Scientist: The target is a bacterial DUF982 domain-containing protein: MSEFRIEPITVNWGDFETYETVTDLARCLLDKWPASTDGQAYVTALMVCSAVLENGLDDRPEDARAAFVEAAHEALLSVSPDDDLDF

The starting binder is this nanobody: QVQLVESGGGLVQPGGSLRLSCAASGRGGVDLSTAPAAWFRQAPGQGLEAVATIIRGDSNIYYADSVKGRFTISRDNSKNTLYLQMNSLRAEDTAVYYCAAWELGDTLVMYWGQGTLVTVSS

Folding the sequences together gives this model.
């Protein structure tokens, strides 16, 4: 298990899921992402998560979190707390 | 230990077509018939651009706006090979093209190759 913790993010998939590590974000991007909503922000999020997890890091867990939020917005997903939502 | 090897690049006239292939070699793990995978490109003096991705089997396919309708990502379950079919090529498609794949286990690993050059010129 990766130990690269992030400030938690909750996504509404119909059910709520909360992610607390960069590994959680990567699994979400690979296992849950909506079809036809993938784009440049999605690919960037995968790249940043990979960099954090593989290379040790000057890249930080918070960079992966920020990229994930942009990917979520690209996919028209709302996230808590970043969008001022309380799930 | 895993190497991805791209092939199929070359010189082509505008409006032409090429099919790029990406094969996995070496020992160990990525199964390109099912793994999350992508094609990237890098034009001279430019950053890396994601061109197409294919994530879960034949679902979750993405194309950059600049290539939609012209490029098709696919894979061959029987040959552990990823493809990029490129039609209606334009000078701005000139780039080195890279394939990549991800393997999710205890951590996320990204594999990618050395690239294949595509030149589109009259």
């Amino acid at each position: 298990m990766s130990e690269f913790r992030i400030e938690p993010i909750t996504v509404n998939w119909g059910d709520f899921e909360t992610y607390e590590t960069v590994t959680d974000l990567a699994r979400c991007l690979l296992d849950k992402w909506p079809a036809s909503t993938d784009g440049q922000a999605y690919v960037t999020a995968l790249m940043v998560c990979s960099a954090v997890l593989e290379n040790g890091l000057d890249d930080r867990p918070e960079d992966a979190r920020a990229a994930f939020v942009e990917a979520a917005h690209e996919a028209l997903l709302s996230v808590s707390p970043d969008d001022d939502l309380d799930f | 230990q895993v190497q991805l090897v791209e092939s199929g690049g070359g010189l082509v006239q505008p409006g032409g077509s090429l099919r790029l292939s990406c094969a996995a070699s070496g020992r160990g793990g990525v199964d390109l018939s099912t793994a999350p995978a992508a094609w990237f490109r890098q034009a001279p003096g430019q950053g890396l651009e994601a061109v197409a991705t294919i994530i879960r089997g034949d679902s979750n396919i993405y194309y950059a706006d600049s290539v939609k309708g012209r490029f098709t990502i696919s894979r061959d379950n029987s040959k552990n090979t990823l493809y990029l079919q490129m039609n209606s090529l334009r000078a701005e498609d000139t780039a080195v093209y890279y394939c990549a794949a991800w393997e999710l286990g205890d951590t996320l690993v990204m594999y990618w190759g050395q690239g294949t050059l595509v030149t589109v010129s009259s």

Where do they meet?

Colleague: On a largely helical target surface, where hydrophobic Leu30, Tyr42, Val43, Leu46 and Met47 lie alongside polar Arg27 and Ser50 and a loop containing Trp33. Numbering is sequential along each chain, with no antibody scheme. All structures and effects here are computed predictions about the interface, not measurements.

Scientist: What happens when the nanobody takes Tyr62Leu and Trp102Thr together?

Colleague: Tyr62 in CDR2 rests on target Gly39 and Val43, while Trp102 in CDR3 contacts Leu46 and hydrogen-bonds to Ser50. The pair is expected to reduce affinity greatly. No reliable binding arrangement emerges, and neither swap can be blamed separately.

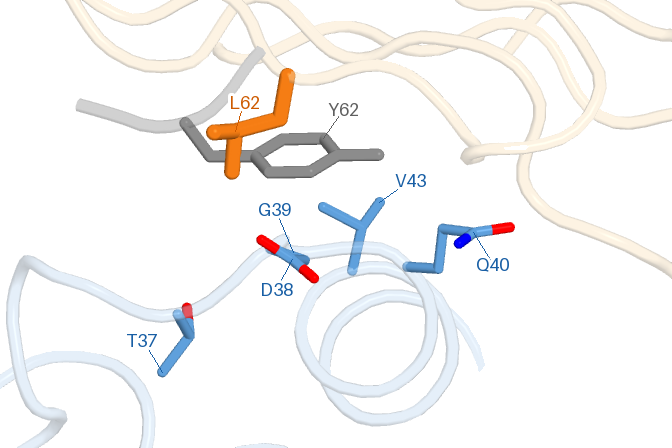
Tyr62Leu is shown with the old side chain gray, the new orange, and target residues, including Gly39 and Val43, blue. Throughout, dashed lines are the polar contacts of just the one model drawn; the discussion ignores those that don't recur across predictions.

Scientist: And Trp102Ile alone?

Colleague: This replaces the ring touching target Leu46 and Ser50, and the predicted effect is strongly negative. The binder's placement is uncertain, but hydrophobicity alone seems insufficient.

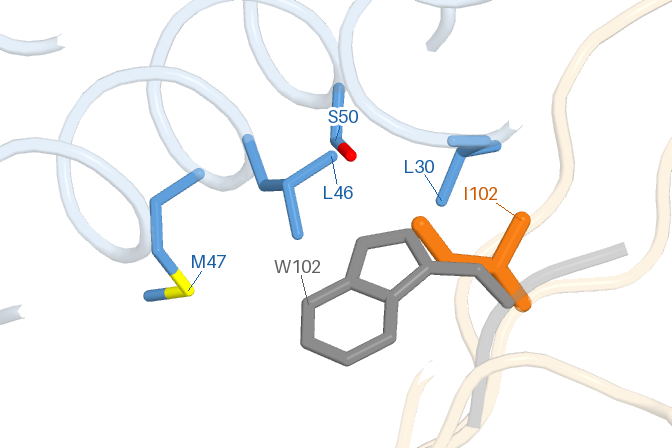
Trp102Ile is overlaid on the earlier pose beside target Leu46 and Ser50.

Scientist: What about Trp102Leu?

Colleague: The same contacts are at stake, and expected affinity falls sharply. There is no dependable pose; leucine may lack the necessary reach, and its side chain cannot hydrogen-bond.

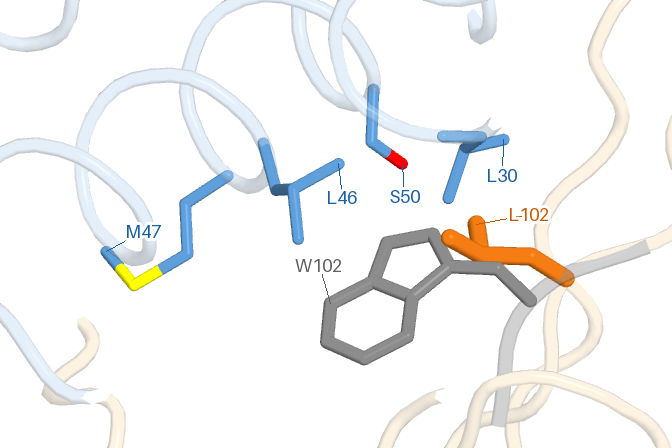
Trp102Leu appears with target Leu30, Leu46, Met47 and Ser50.

Scientist: How does Ile55Gly fare in CDR2?

Colleague: Ile55 lies against target Leu30 and Tyr42. The swap is expected to reduce affinity. This candidate cannot be placed confidently, though glycine plausibly removes hydrophobic packing and loosens the loop.

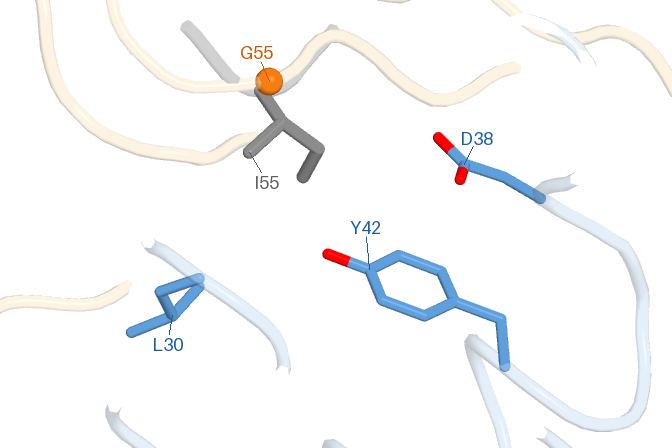
Ile55Gly is overlaid on the earlier pose near target Leu30 and Tyr42.

Scientist: What does Trp102Phe do?

Colleague: It changes the ring facing target Leu46 and Ser50. The predicted effect is negative, though less so than with isoleucine or leucine. The pose is unresolved, but an aromatic ring may preserve some packing without offering a hydrogen bond.

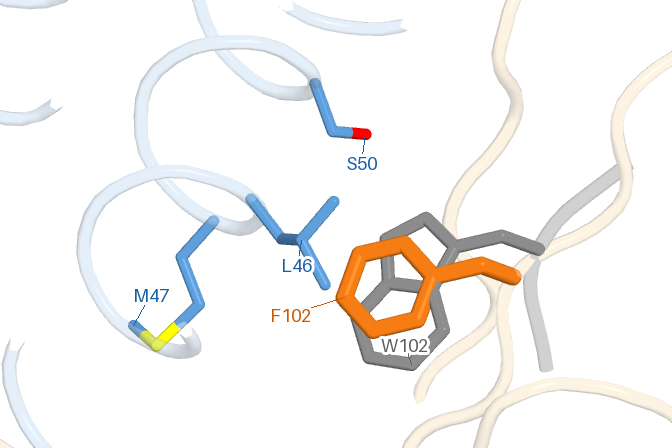
Trp102Phe appears with target Leu46, Met47 and Ser50.

Scientist: And Trp102Val?

Colleague: Giving up tryptophan's contacts with target Leu46 and Ser50 for valine is expected to reduce affinity severely. No trustworthy pose results; valine is probably too short to span them.

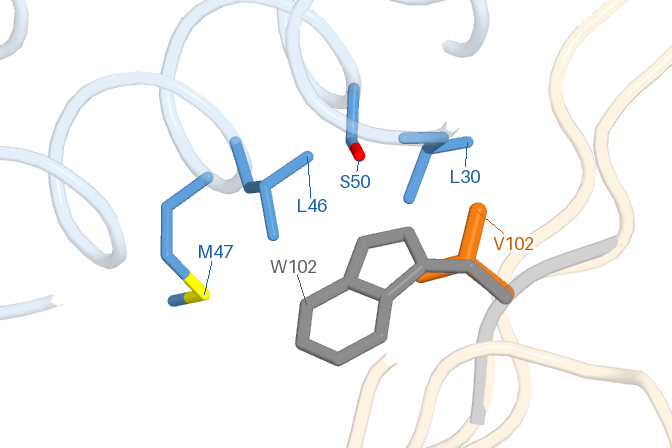
Trp102Val is overlaid on the earlier pose beside target Leu46 and Ser50.

Scientist: What about Asp58Ser in CDR2?

Colleague: Asp58 has no consistent target contact. The predicted effect is negative. Serine makes none either, and although binder Ile55 loses target Leu30, the contacts offer no clear explanation.

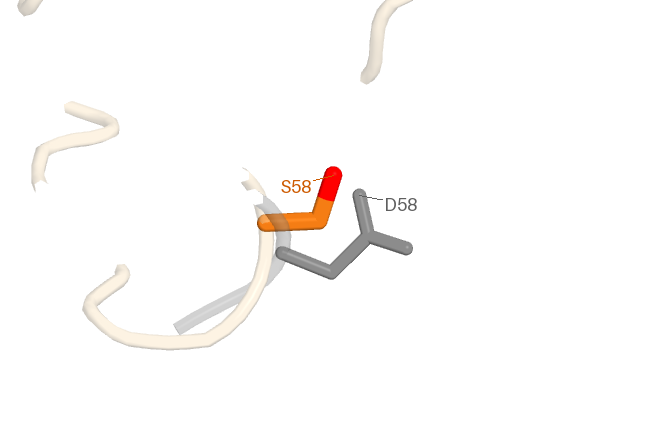
Asp58Ser is shown with the old binder overlaid on the new pose and no target residue close enough to draw.

Scientist: How about Trp102Arg?

Colleague: The ring at target Leu46 and Ser50 becomes a flexible, charged chain, with a strongly negative predicted effect. Its placement is unclear. Arginine can donate hydrogen bonds, but its charge probably suits this hydrophobic patch poorly.

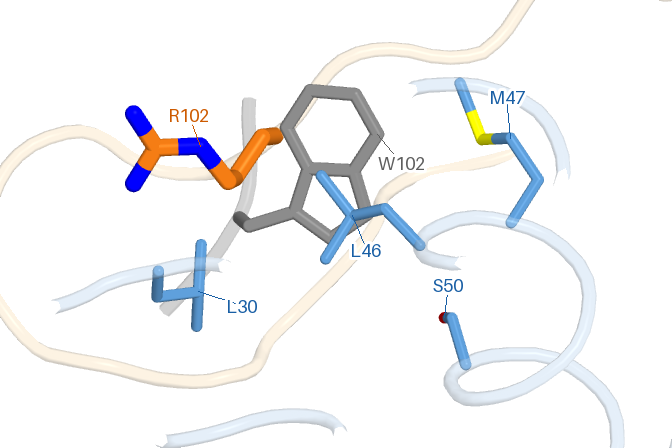
Trp102Arg appears with target Leu30, Leu46, Met47 and Ser50.

Scientist: And Arg56His?

Colleague: Arg56 in CDR2 only grazes target Leu30 and Asp31. Predicted affinity is essentially unchanged, and the swap is not kept. Histidine brushes Leu30, while binder Ile55 loses that contact. Position 56 seems peripheral here.

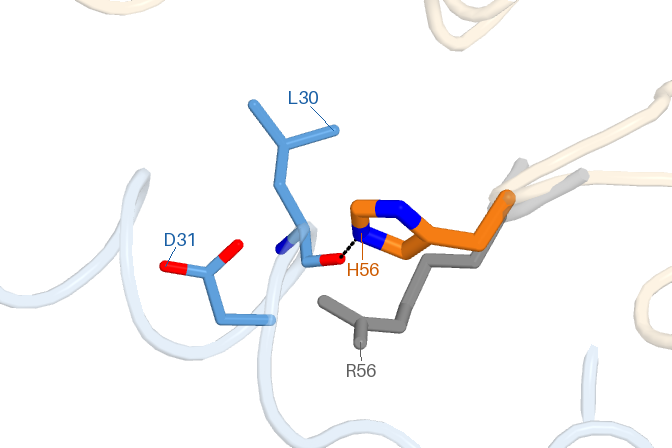
Arg56His appears with target Leu30 and Asp31.

Scientist: What does Thr53Ser change?

Colleague: Thr53 in CDR2 lightly touches target Val43. The predicted effect is neutral, so the starting sequence remains the working design. Serine keeps that touch, suggesting the methyl group is dispensable. Elsewhere, binder Ala50 gains a backbone hydrogen bond to target Gln40, Ile55 trades target Leu30 for Leu46, and Arg56 settles against Leu30.

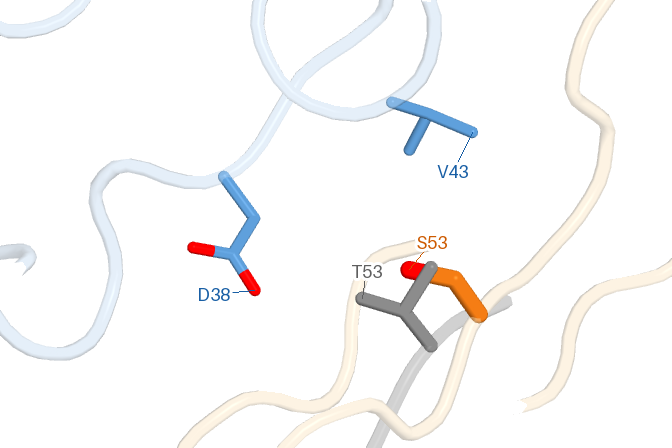
Thr53Ser appears with target Asp38 and Val43.

Scientist: What about Asn60Arg?

Colleague: Asn60 in CDR2 hydrogen-bonds to the backbone of target Trp33. The swap is expected to enhance affinity, and this candidate becomes the working design. Arginine lies against target Ala35. Binder Leu48 and Ala50 gain packing on target Met47, and Thr53 on Val43, while Ile55 loses Leu30. The broader packing may explain the gain.

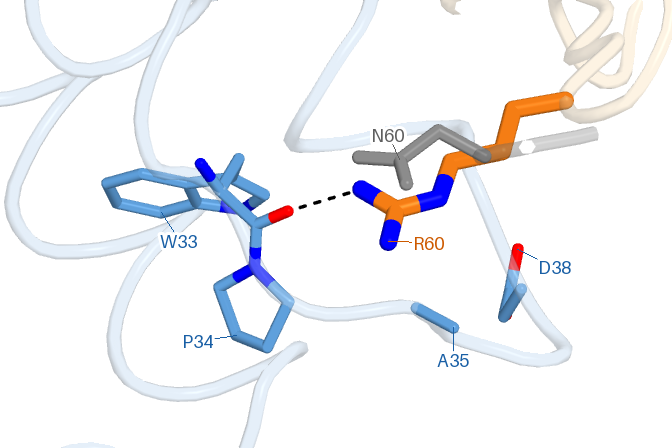
Asn60Arg appears with target Trp33, Pro34, Ala35 and Asp38.

Scientist: From there, what does Thr53Arg do?

Colleague: Thr53 now sits against target Tyr42 and Val43. Expected affinity drops steeply. No convincing pose emerges, and a long, charged chain probably crowds this spot.

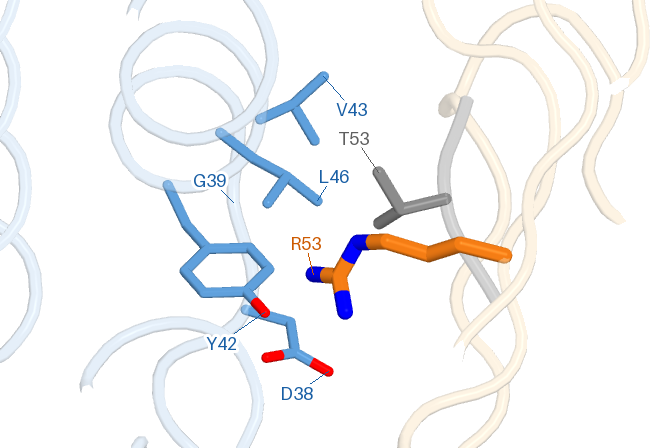
Thr53Arg appears with target residues including Tyr42, Val43 and Leu46.

Scientist: And Arg60Lys?

Colleague: Arg60 contacts target Ala35. The predicted effect is strongly negative. Lysine retains that contact, but binder Gly105 loses its backbone hydrogen bond to target Arg27, while Leu108 gains target Ala26. That CDR3 shift may contribute; positive charge alone apparently cannot stand in for arginine.

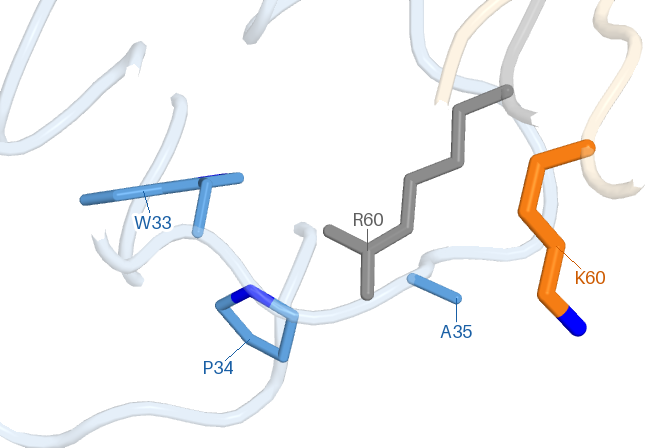
Arg60Lys appears with target Trp33, Pro34 and Ala35.

Scientist: How does Trp102Tyr fare?

Colleague: In the working design, Trp102 touches target Leu30 and Leu46 but lacks its Ser50 hydrogen bond. The predicted effect is positive, and the swap is carried forward. Tyrosine contacts both leucines and hydrogen-bonds to Ser50. A ring bearing a well-placed polar group likely suits this site, which fits phenylalanine's loss, although that swap was made in the starting sequence.

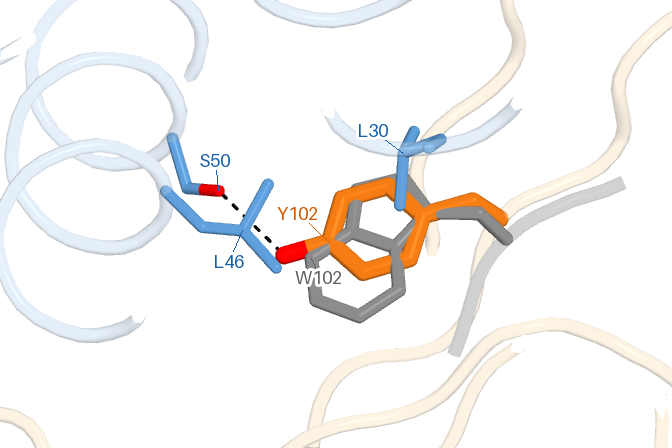
Trp102Tyr appears with target Leu30, Leu46 and Ser50.

Scientist: What about Gly29Ser with Arg60Asn?

Colleague: Gly29 in CDR1 has no stable target contact; Arg60 now touches target Ala35 and hydrogen-bonds to the Trp33 backbone. Together the swaps are expected to enhance affinity, and both enter the working design. Ser29 finds no steady partner, while Asn60 keeps the backbone bond without the Ala35 contact. Binder Tyr62 gains target Trp33, and Phe40 loses target Ser50. These changes do not clearly explain the gain, and neither swap can take sole credit.

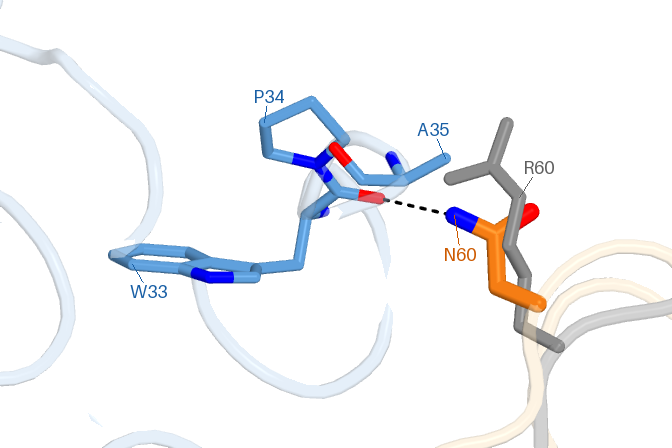
Arg60Asn appears with target Trp33, Pro34 and Ala35.

Scientist: And Gly57Tyr with Met110Gln?

Colleague: Gly57 in CDR2 makes no lasting contact, whereas Met110 in CDR3 lies against target Ser50, Leu53 and Glu54. The pair is expected to reduce affinity greatly and is dropped. The pose is unreliable. Glutamine might weaken packing, or tyrosine might distort CDR2, but their effects cannot be separated.

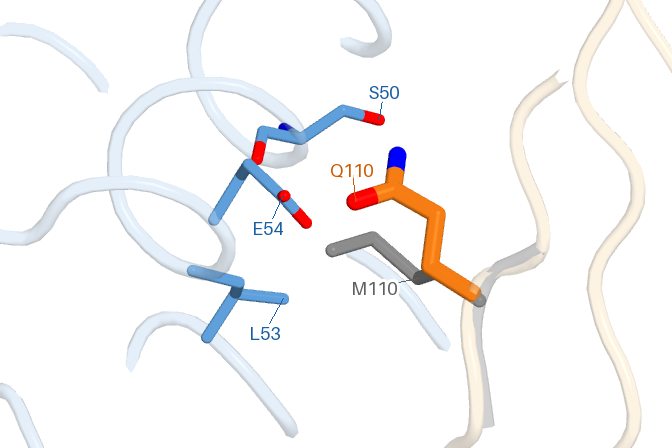
Met110Gln is overlaid on the earlier pose beside target Ser50, Leu53 and Glu54.

Scientist: Which design is best overall?

Colleague: The one carrying Gly29Ser and Trp102Tyr, with position 60 back to asparagine: QVQLVESGGGLVQPGGSLRLSCAASGRGSVDLSTAPAAWFRQAPGQGLEAVATIIRGDSNIYYADSVKGRFTISRDNSKNTLYLQMNSLRAEDTAVYYCAAYELGDTLVMYWGQGTLVTVSS

Its predicted affinity is far above the starting design's, and its interface is modelled with moderate confidence.

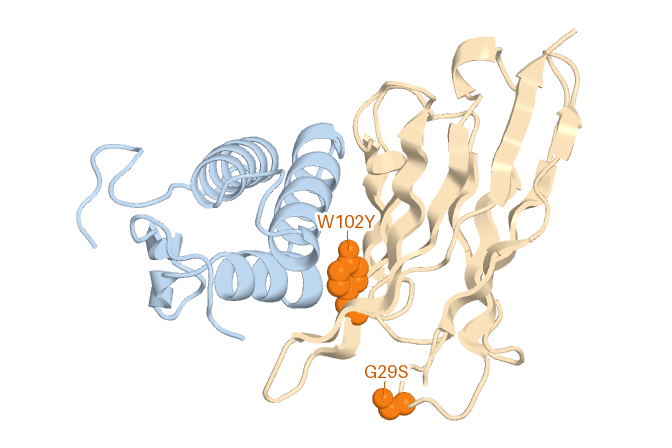
The final complex shows the target pale blue, the binder pale orange, and side chains differing from the start as orange spheres.

Scientist: So what does this target want from a binder?

Colleague: The predictions favor an aromatic, hydrogen-bonding side chain at binder position 102, preferably tyrosine, covering target Leu30 and Leu46 and reaching Ser50. In CDR2 they favor small threonine or serine at 53 and hydrophobic bulk at 55. At 60, asparagine or arginine can engage the target's Trp33 loop, and the preference may depend on the surrounding sequence.

The modelled interface also uses binder Tyr62 against that loop, framework Phe40, Leu48 and Ala50 around target Met47, the Gly105 backbone at target Arg27, and Met110 beside target Leu53, though no single swap isolates their contributions.

The predictions disfavor aliphatic residues, phenylalanine or arginine at 102, arginine at 53, glycine at 55 and lysine at 60. They also favor keeping Asp58 over serine, so even a residue without steady target contact may matter.